The binder covered one face of the β-sheet of small ribosomal subunit protein bS6 from Chloroflexota, along with an exposed strand edge, the helix beside it and a loop carrying a tyrosine. The sheet offered a patch of aliphatic side chains bordered by aromatic and charged ones. Every structure here was computed, so each effect on binding is a prediction and not a measurement.

Target sequence: MVSTNTQIRKYEIVFISNPEITDQEIEELVKIVSKEINDLSGTIIKTDIWGLKKLSYPIKKFREGNYVLIEFDILPSSISQLNKTVESNETIIRSLITKIS

Starting sequence of the 92-residue minibinder: EDDDDDVEIYFSGSDEDEEAVESALKDIAGDLIGSIEDPKLAKEFFDALEKVDSPKAWAQYIFFADVFLKKNASKPKLSAKAVKKLIRLLKQ

Predicted complex (target, then binder):
């Protein structure tokens, strides 16, 4: 296993989920993503559930989606695995992980 | 080698209708350019945006911009620092 970075960095993930899921299901998604971050030795800083918002264009016929923002610290080498886990979740229709300065 | 001083983005999502993505890109680019105070930075952003020519890159930038605008919904203008970050993103 080769790491391109050895220092923990601040990141955020924003993901958009199916607008038809319940608040309880949104909470479960947050738990799933947060657990993966923790399993990768990351630390959750802030969780902000934005709720239902308009999309910039229709995705799978949906014009809206449930937005969640999570800020966290993690090793950059772990981001690829986090992204794969999020990508494999069928309820999440879009995700974006960005490094925060 | 990797440079961890730049913007790092990992985008996930399936491609949709290319025409819808292209139309959305034009709309959100107009909103972003209108929110940039410094006309030199606005031109630099527009020039960088014109060089992006793949639907996957468009979808990624649309989502990044969407998040950025939603985080700053109460502000009428983008800071120079925020605009420079967006330009770095487009050049990746």
């Amino acid at each position: 296993m080769v790491s391109t970075n050895t220092q923990i960095r601040k990141y955020e993930i924003v993901f958009i989920s199916n607008p038809e899921i319940t608040d309880q299901e949104i909470e479960e998604l947050v738990k799933i993503v947060s657990k993966e971050i923790n399993d990768l030795s990351g630390t959750i800083i802030k969780t902000d559930i934005w709720g239902l918002k308009k999309l910039s264009y229709p995705i799978k016929k949906f014009r809206e989606g449930n937005y969640v923002l999570i800020e966290f610290d993690i090793l950059p080498s772990s981001i690829s695995q986090l992204n794969k886990t999020v990508e494999s979740n069928e309820t999440i229709i879009r995700s974006l992980i960005t490094k925060i300065s | 080698e990797d440079d961890d001083d730049d913007v790092e983005i990992y985008f996930s999502g399936s491609d949709e209708d290319e025409e819808a993505v292209e139309s959305a890109l034009k709309d959100i680019a107009g909103d972003l350019i209108g929110s940039i105070e410094d006309p030199k930075l606005a031109k630099e952003f527009f020039d960088a945006l014109e060089k992006v020519d793949s639907p996957k890159a468009w979808a990624q930038y649309i989502f990044f911009a969407d998040v950025f605008l939603k985080k700053n919904a109460s502000k009428p203008k983008l800071s120079a620092k925020a605009v420079k970050k967006l330009i770095r993103l487009l050049k990746q």

The binder's first strand paired with the target's edge strand at S95, I97 and K99. Its third helix lay across target V14, I16, L96 and W50, and its first helix met target Y57. Mutations always refer to the binder, and each variant was compared with the parent sequence, the best design up to that point.

Following F11V/F63E/D66G, the binder was predicted to bind far less tightly. No reliable pose emerged, so only the old contacts offered clues. Binder F11 and F63 had both covered target R94 and L96, with F63 also reaching V14 and I16, and D66 had hydrogen-bonded to target Y67. A carboxylate on that greasy patch was probably costly, and glycine may have loosened the helix.

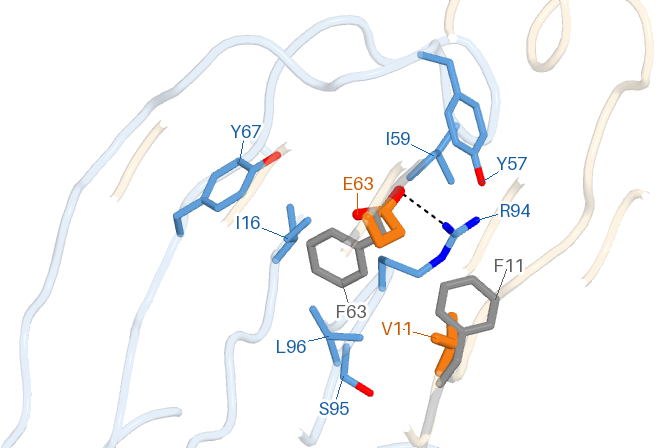
F63E and F11V near target I16, R94 and L96, with old side chains in gray, new ones in orange and target residues in blue. These views use one predicted model apiece and draw its polar contacts as dashes; the discussion ignores those that don't recur across predictions.

For F11H/A20I/I62L/D66P, predicted binding was much lower, and the complex could not be modelled with confidence. Histidine put a polar ring where binder F11 had met target L96, while positions 20 and 62 had faced target Y57. Proline, lacking a backbone NH, may have disrupted the third helix.

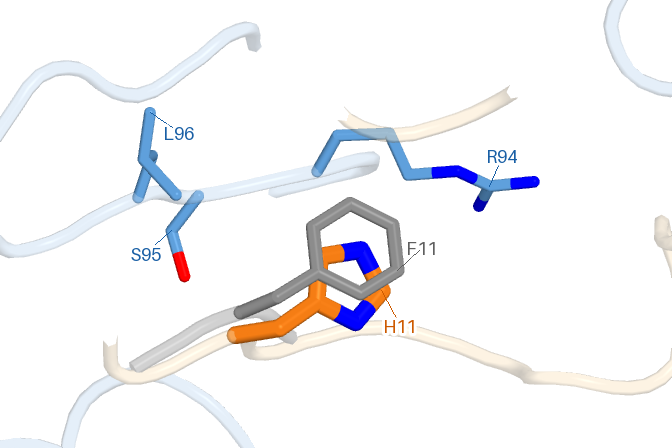
F11H beside target R94, S95 and L96.

The modelled interaction between the target and the F11L/V67I/K85R variant benefited. Binder L11 kept the contacts with target R94 and L96, the larger I67 reached target L96 as well as V14, and R85 hydrogen-bonded to the backbone of target K99, which lysine had only grazed. Binder S12 gained hydrogen bonds to target S95, although F63 lost several contacts. A smaller leucine may have let the strand settle closer, but no mutation was tested alone. This became the parent sequence.

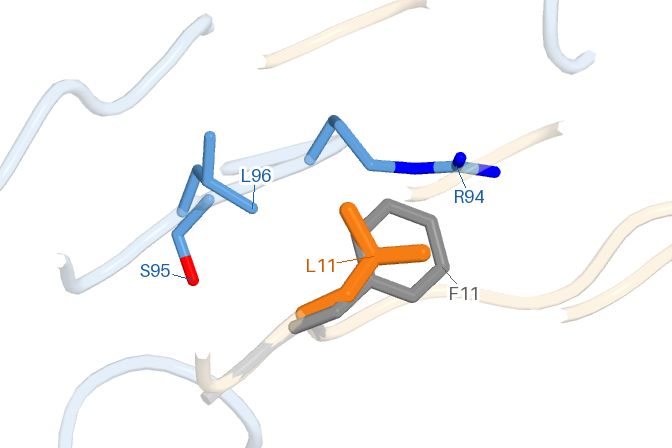
F11L against target R94, S95 and L96.

With Y10W/I67P/R85A, the binder was expected to hold the target much more weakly, and no dependable pose was found. Proline replaced the isoleucine covering target V14 and L96, and alanine could not supply arginine's hydrogen bond to target K99. Tryptophan may also have been too bulky for the place of binder Y10 beside target I79.

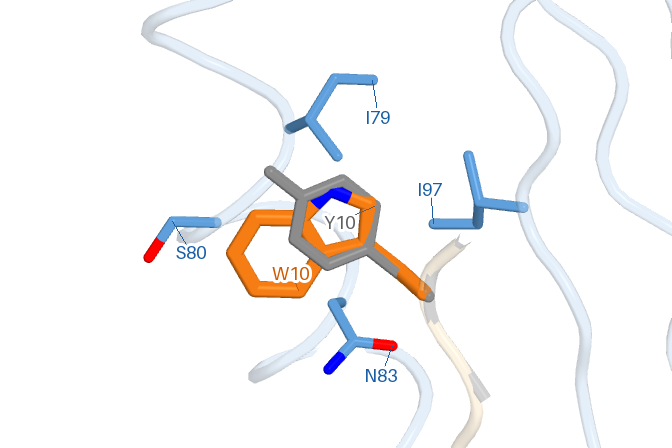
Y10W near target I79, N83 and I97.

For E8R/Y10F/V21A/A24V, computed binding dropped sharply. Binder positions 8 and 10 lost their backbone hydrogen bonds to target K99 and I97, and S12 lost bonds to target S95. A21 and V24 still touched target Y57, so the damage seemed to lie in the strand pairing. Arginine may have been repelled by target K99.

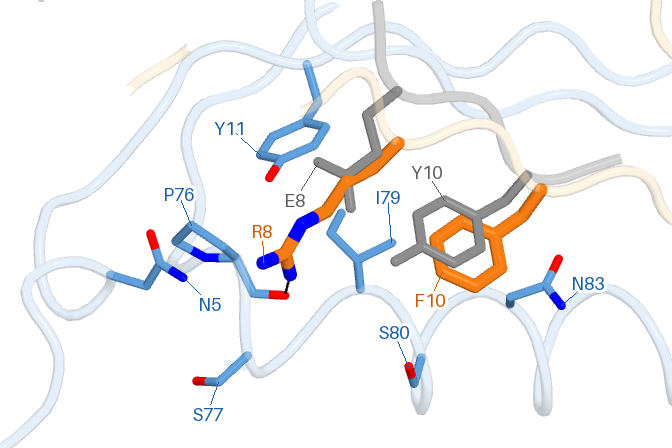
Y10F and E8R near target Y11, I79 and N83.

The predicted interaction with the Y10T/V21T/A59G/F63Y variant suffered badly, leaving no trustworthy pose. The threonines removed the binder's ring beside target I79 and added polarity against target Y57, while G59 may have destabilized its helix. Binder F63 had contacted target I16, Y57, I59 and R94, a largely nonpolar setting where an added hydroxyl might have lacked a partner.

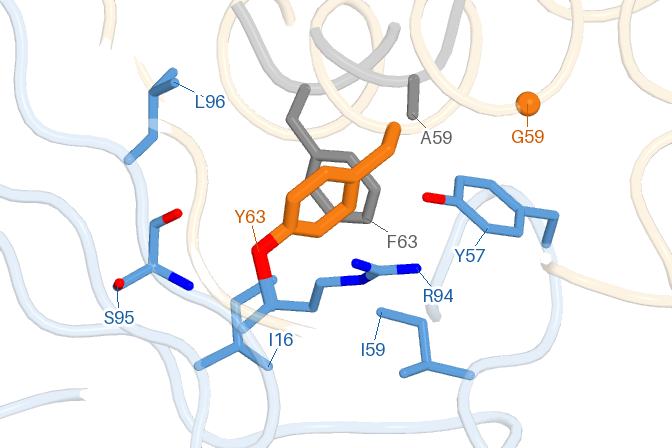
F63Y and A59G near target I16, Y57, I59 and R94.

Following S12T/D66V/I67K, the binder was predicted to bind far more weakly and could not be placed reliably. Binder S12 had touched target E87 and hydrogen-bonded to R94 and S95, a snug site that threonine's methyl may have crowded. V66 could not hydrogen-bond to target Y67, and K67 brought a charge to the position covering target V14 and L96.

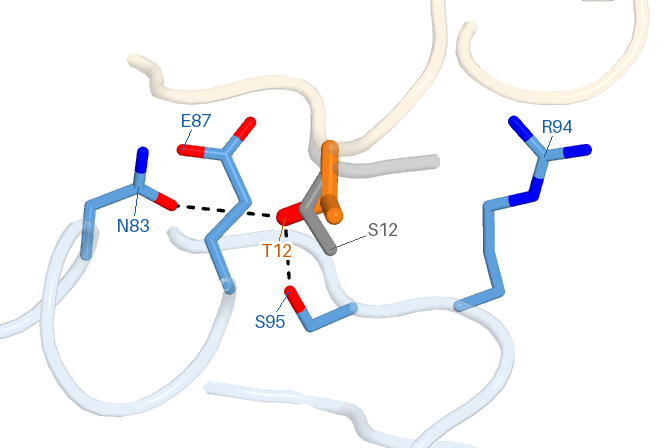
S12T among target N83, E87, R94 and S95.

For V7S/A24Y/R85W, expected binding was much lower, with no convincing model of the complex. Binder V7 had made no lasting target contact. A24, however, had sat against target Y57, perhaps with too little room for a ring, and tryptophan replaced the arginine that had bonded to target K99.

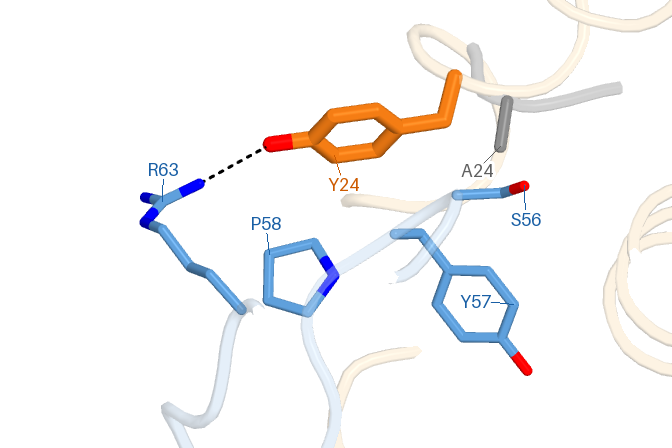
A24Y beside target S56, Y57 and P58.

The computed interaction between the target and the I9V/D15P/F63M/K70I variant improved. Binder M63 reached target V14, S95 and L96 while keeping I16 and R94, suggesting that a flexible chain suited this patch in the current parent sequence. V9 added target T98 to L96, and I70 retained the contacts with target W50, K53 and Y67, though not lysine's hydrogen bond to K54. P15 gave up a salt bridge to target R94 and a hydrogen bond to Y57, so those were evidently dispensable here. All four mutations were carried forward.

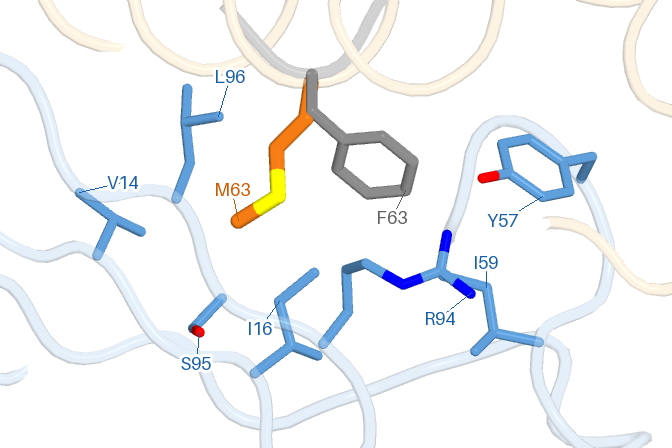
F63M over target V14, I16, R94 and L96.

After Y10E/S12H/A59G, the binder was expected to bind much less tightly. Binder E10 and H12 kept their backbone pairing, but H12 lost serine's other hydrogen bonds to target R94 and S95 and bonded to the backbone of I92 instead. Glutamate also placed a charge beside target I79 and I97. New bonds, including one from binder G59 to target R94, apparently did not compensate.

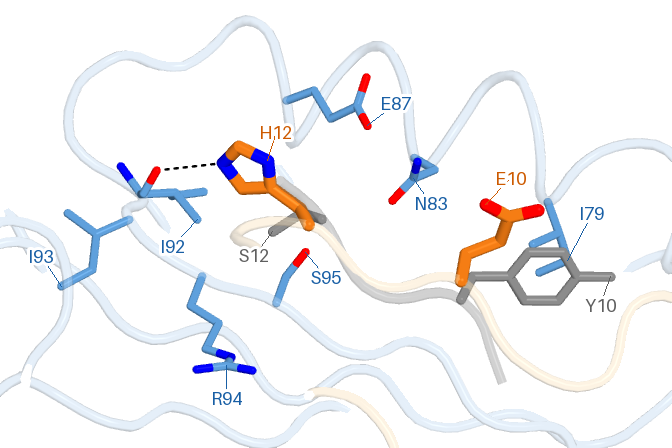
S12H and Y10E near target I79, E87, I92 and S95.

For L11F/M63F/I67V/I70K, which restored four starting residues, predicted binding was lower. The phenylalanines touched the same target residues as leucine and methionine had, but binder V67 lost target W50 and L96, and S12 lost hydrogen bonds to target R94 and S95. K70 regained its bond to target K54 without offsetting this. The result supported the four aliphatic residues as a group, and the parent sequence kept them.

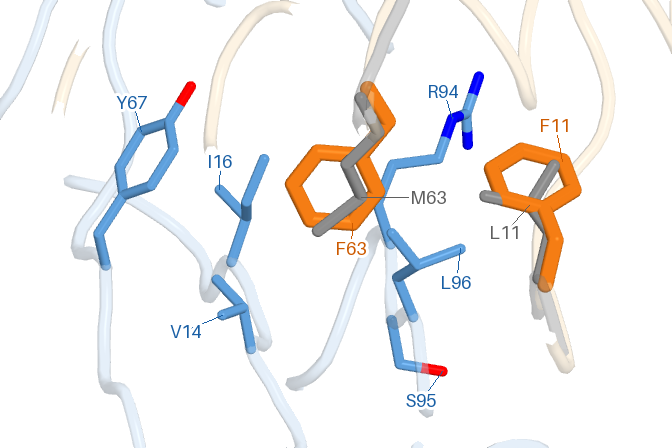
M63F and L11F near target V14, I16, R94 and L96.

The modelled interaction with the L11V/S14M/E16F variant suffered greatly. Binder V11 touched target L96 but no longer R94, suggesting that it was too short. F16 leaned on target R94 and gave up glutamate's hydrogen bond to K60. M14 gained contacts with target I59 and K60 and a backbone bond to I93, so new contacts alone were a poor guide.

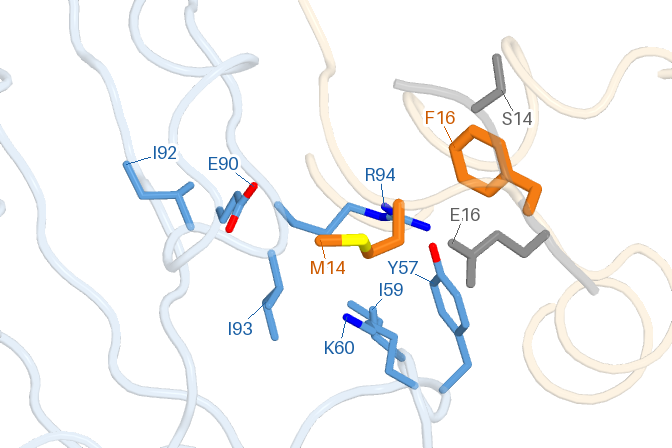
S14M and E16F near target I59, K60, I93 and R94, with the old binder laid onto the new pose.

Following L11Y/E16Q/A59L, the binder was predicted to grip the target far less well. Binder Y11 lost contact with target R94, and S12 lost hydrogen bonds to target R94 and S95. Q16 traded target K60 for Y57, which L59 also contacted. The larger side chains may have pushed the strand away from its best fit.

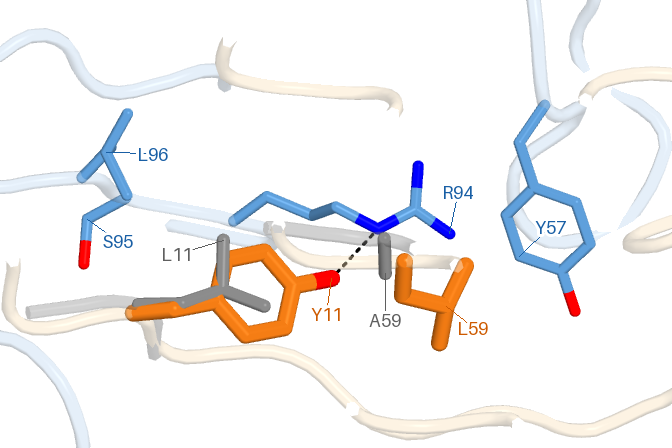
L11Y and A59L near target Y57, R94 and L96.

For Y10K/P15L/V21A, computed binding fell steeply. Binder K10 kept its backbone bond to target I97, but its contacts moved from I79 and I97 to N83, suggesting a loss of nonpolar burial. L15 stayed at the fringe of target R94, and A21 still touched target Y57. The contacts did not fully explain so large a drop.

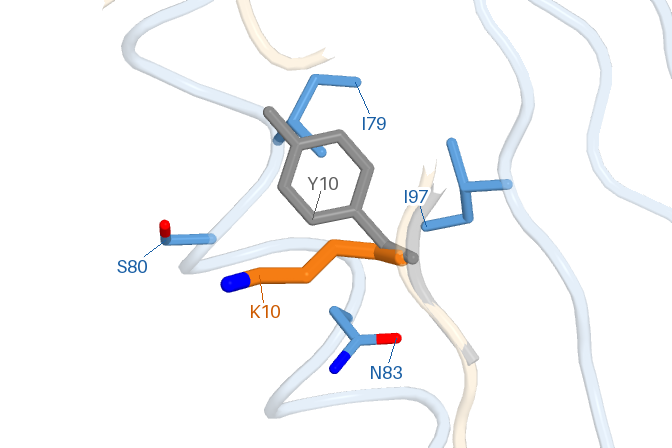
Y10K near target I79, N83 and I97.

The predicted interaction between the target and the D5E/S14G/A20D variant benefited. Binder G14 formed a backbone hydrogen bond with target I93 in place of serine's bond to R94, while G13 bonded to target R94 and P15 to K60. M14 had also reached I93 in a much poorer variant, so any advantage of glycine may have lain in letting the whole loop adjust. Binder D20 rested against target P58, and E5 made no persistent contact. This became the parent sequence.

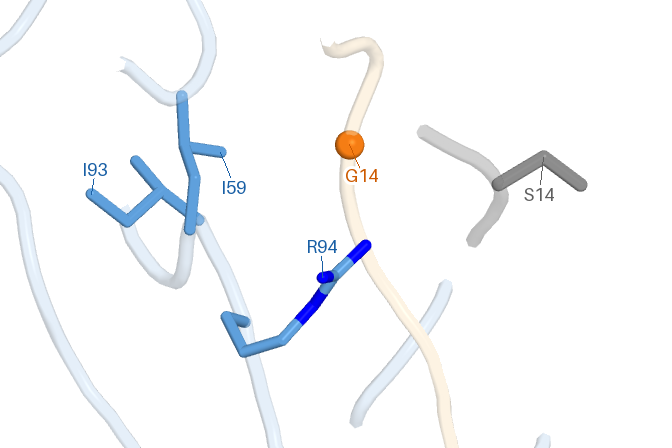
S14G near target I59, I93 and R94, with the old binder laid onto the new pose.

With D20N/M63T/F64Y/D66P, the binder was expected to bind far less tightly, and no credible pose remained. Threonine was probably too short and polar to replace binder M63 over target V14, I16 and L96. Y64 added a hydroxyl where F64 had covered target L96 and T98, and N20 removed a charge beside target P58. P66 replaced an aspartate bonded to target S56 and may have kinked the helix.

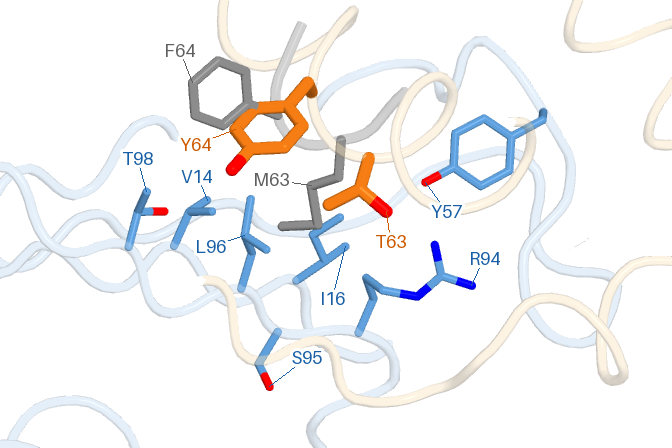
M63T and F64Y near target V14, I16, L96 and T98.

The best design overall was the D5E/S14G/A20D variant, which also carried F11L/V67I/K85R and I9V/D15P/F63M/K70I. It was predicted to bind far better than the starting design, with a confidently modelled interface.

Final sequence: EDDDEDVEVYLSGGPEDEEDVESALKDIAGDLIGSIEDPKLAKEFFDALEKVDSPKAWAQYIMFADIFLIKNASKPKLSAKAVKRLIRLLKQ

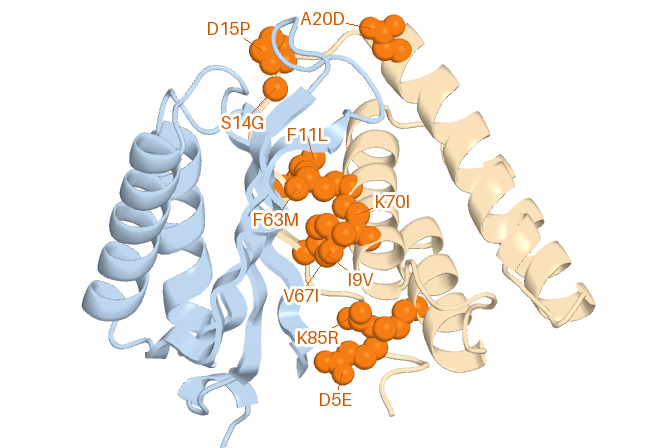
The final complex, with the target in pale blue, the binder in pale orange and side chains that differ from the start as orange spheres.

For this target, the predictions favor a binder strand paired with target S95, I97 and K99 through E8, Y10 and S12, with tyrosine covering target I79 and a small serine bonding to S95. They favor nonpolar side chains over the patch around target V14, I16 and L96: valine at binder position 9, leucine at 11, methionine at 63, phenylalanine at 64 and isoleucine at 67. At the rim, they favor binder I70 against target W50 and Y67, K71 paired with target E12, and R85 reaching K99. Glycine at binder position 14 and an acidic E16 appear to suit the region around target I93 and R94, as compact V21 and A24 suit target Y57.

The predictions disfavor charged or polar residues at binder positions 11, 63 and 67, proline or glycine in the third helix, and larger side chains at 12 and 24. Every variant that replaced binder Y10, V21, A59 or D66 was also predicted to bind much worse. Because mutations always came in groups, these preferences are inferences from combinations.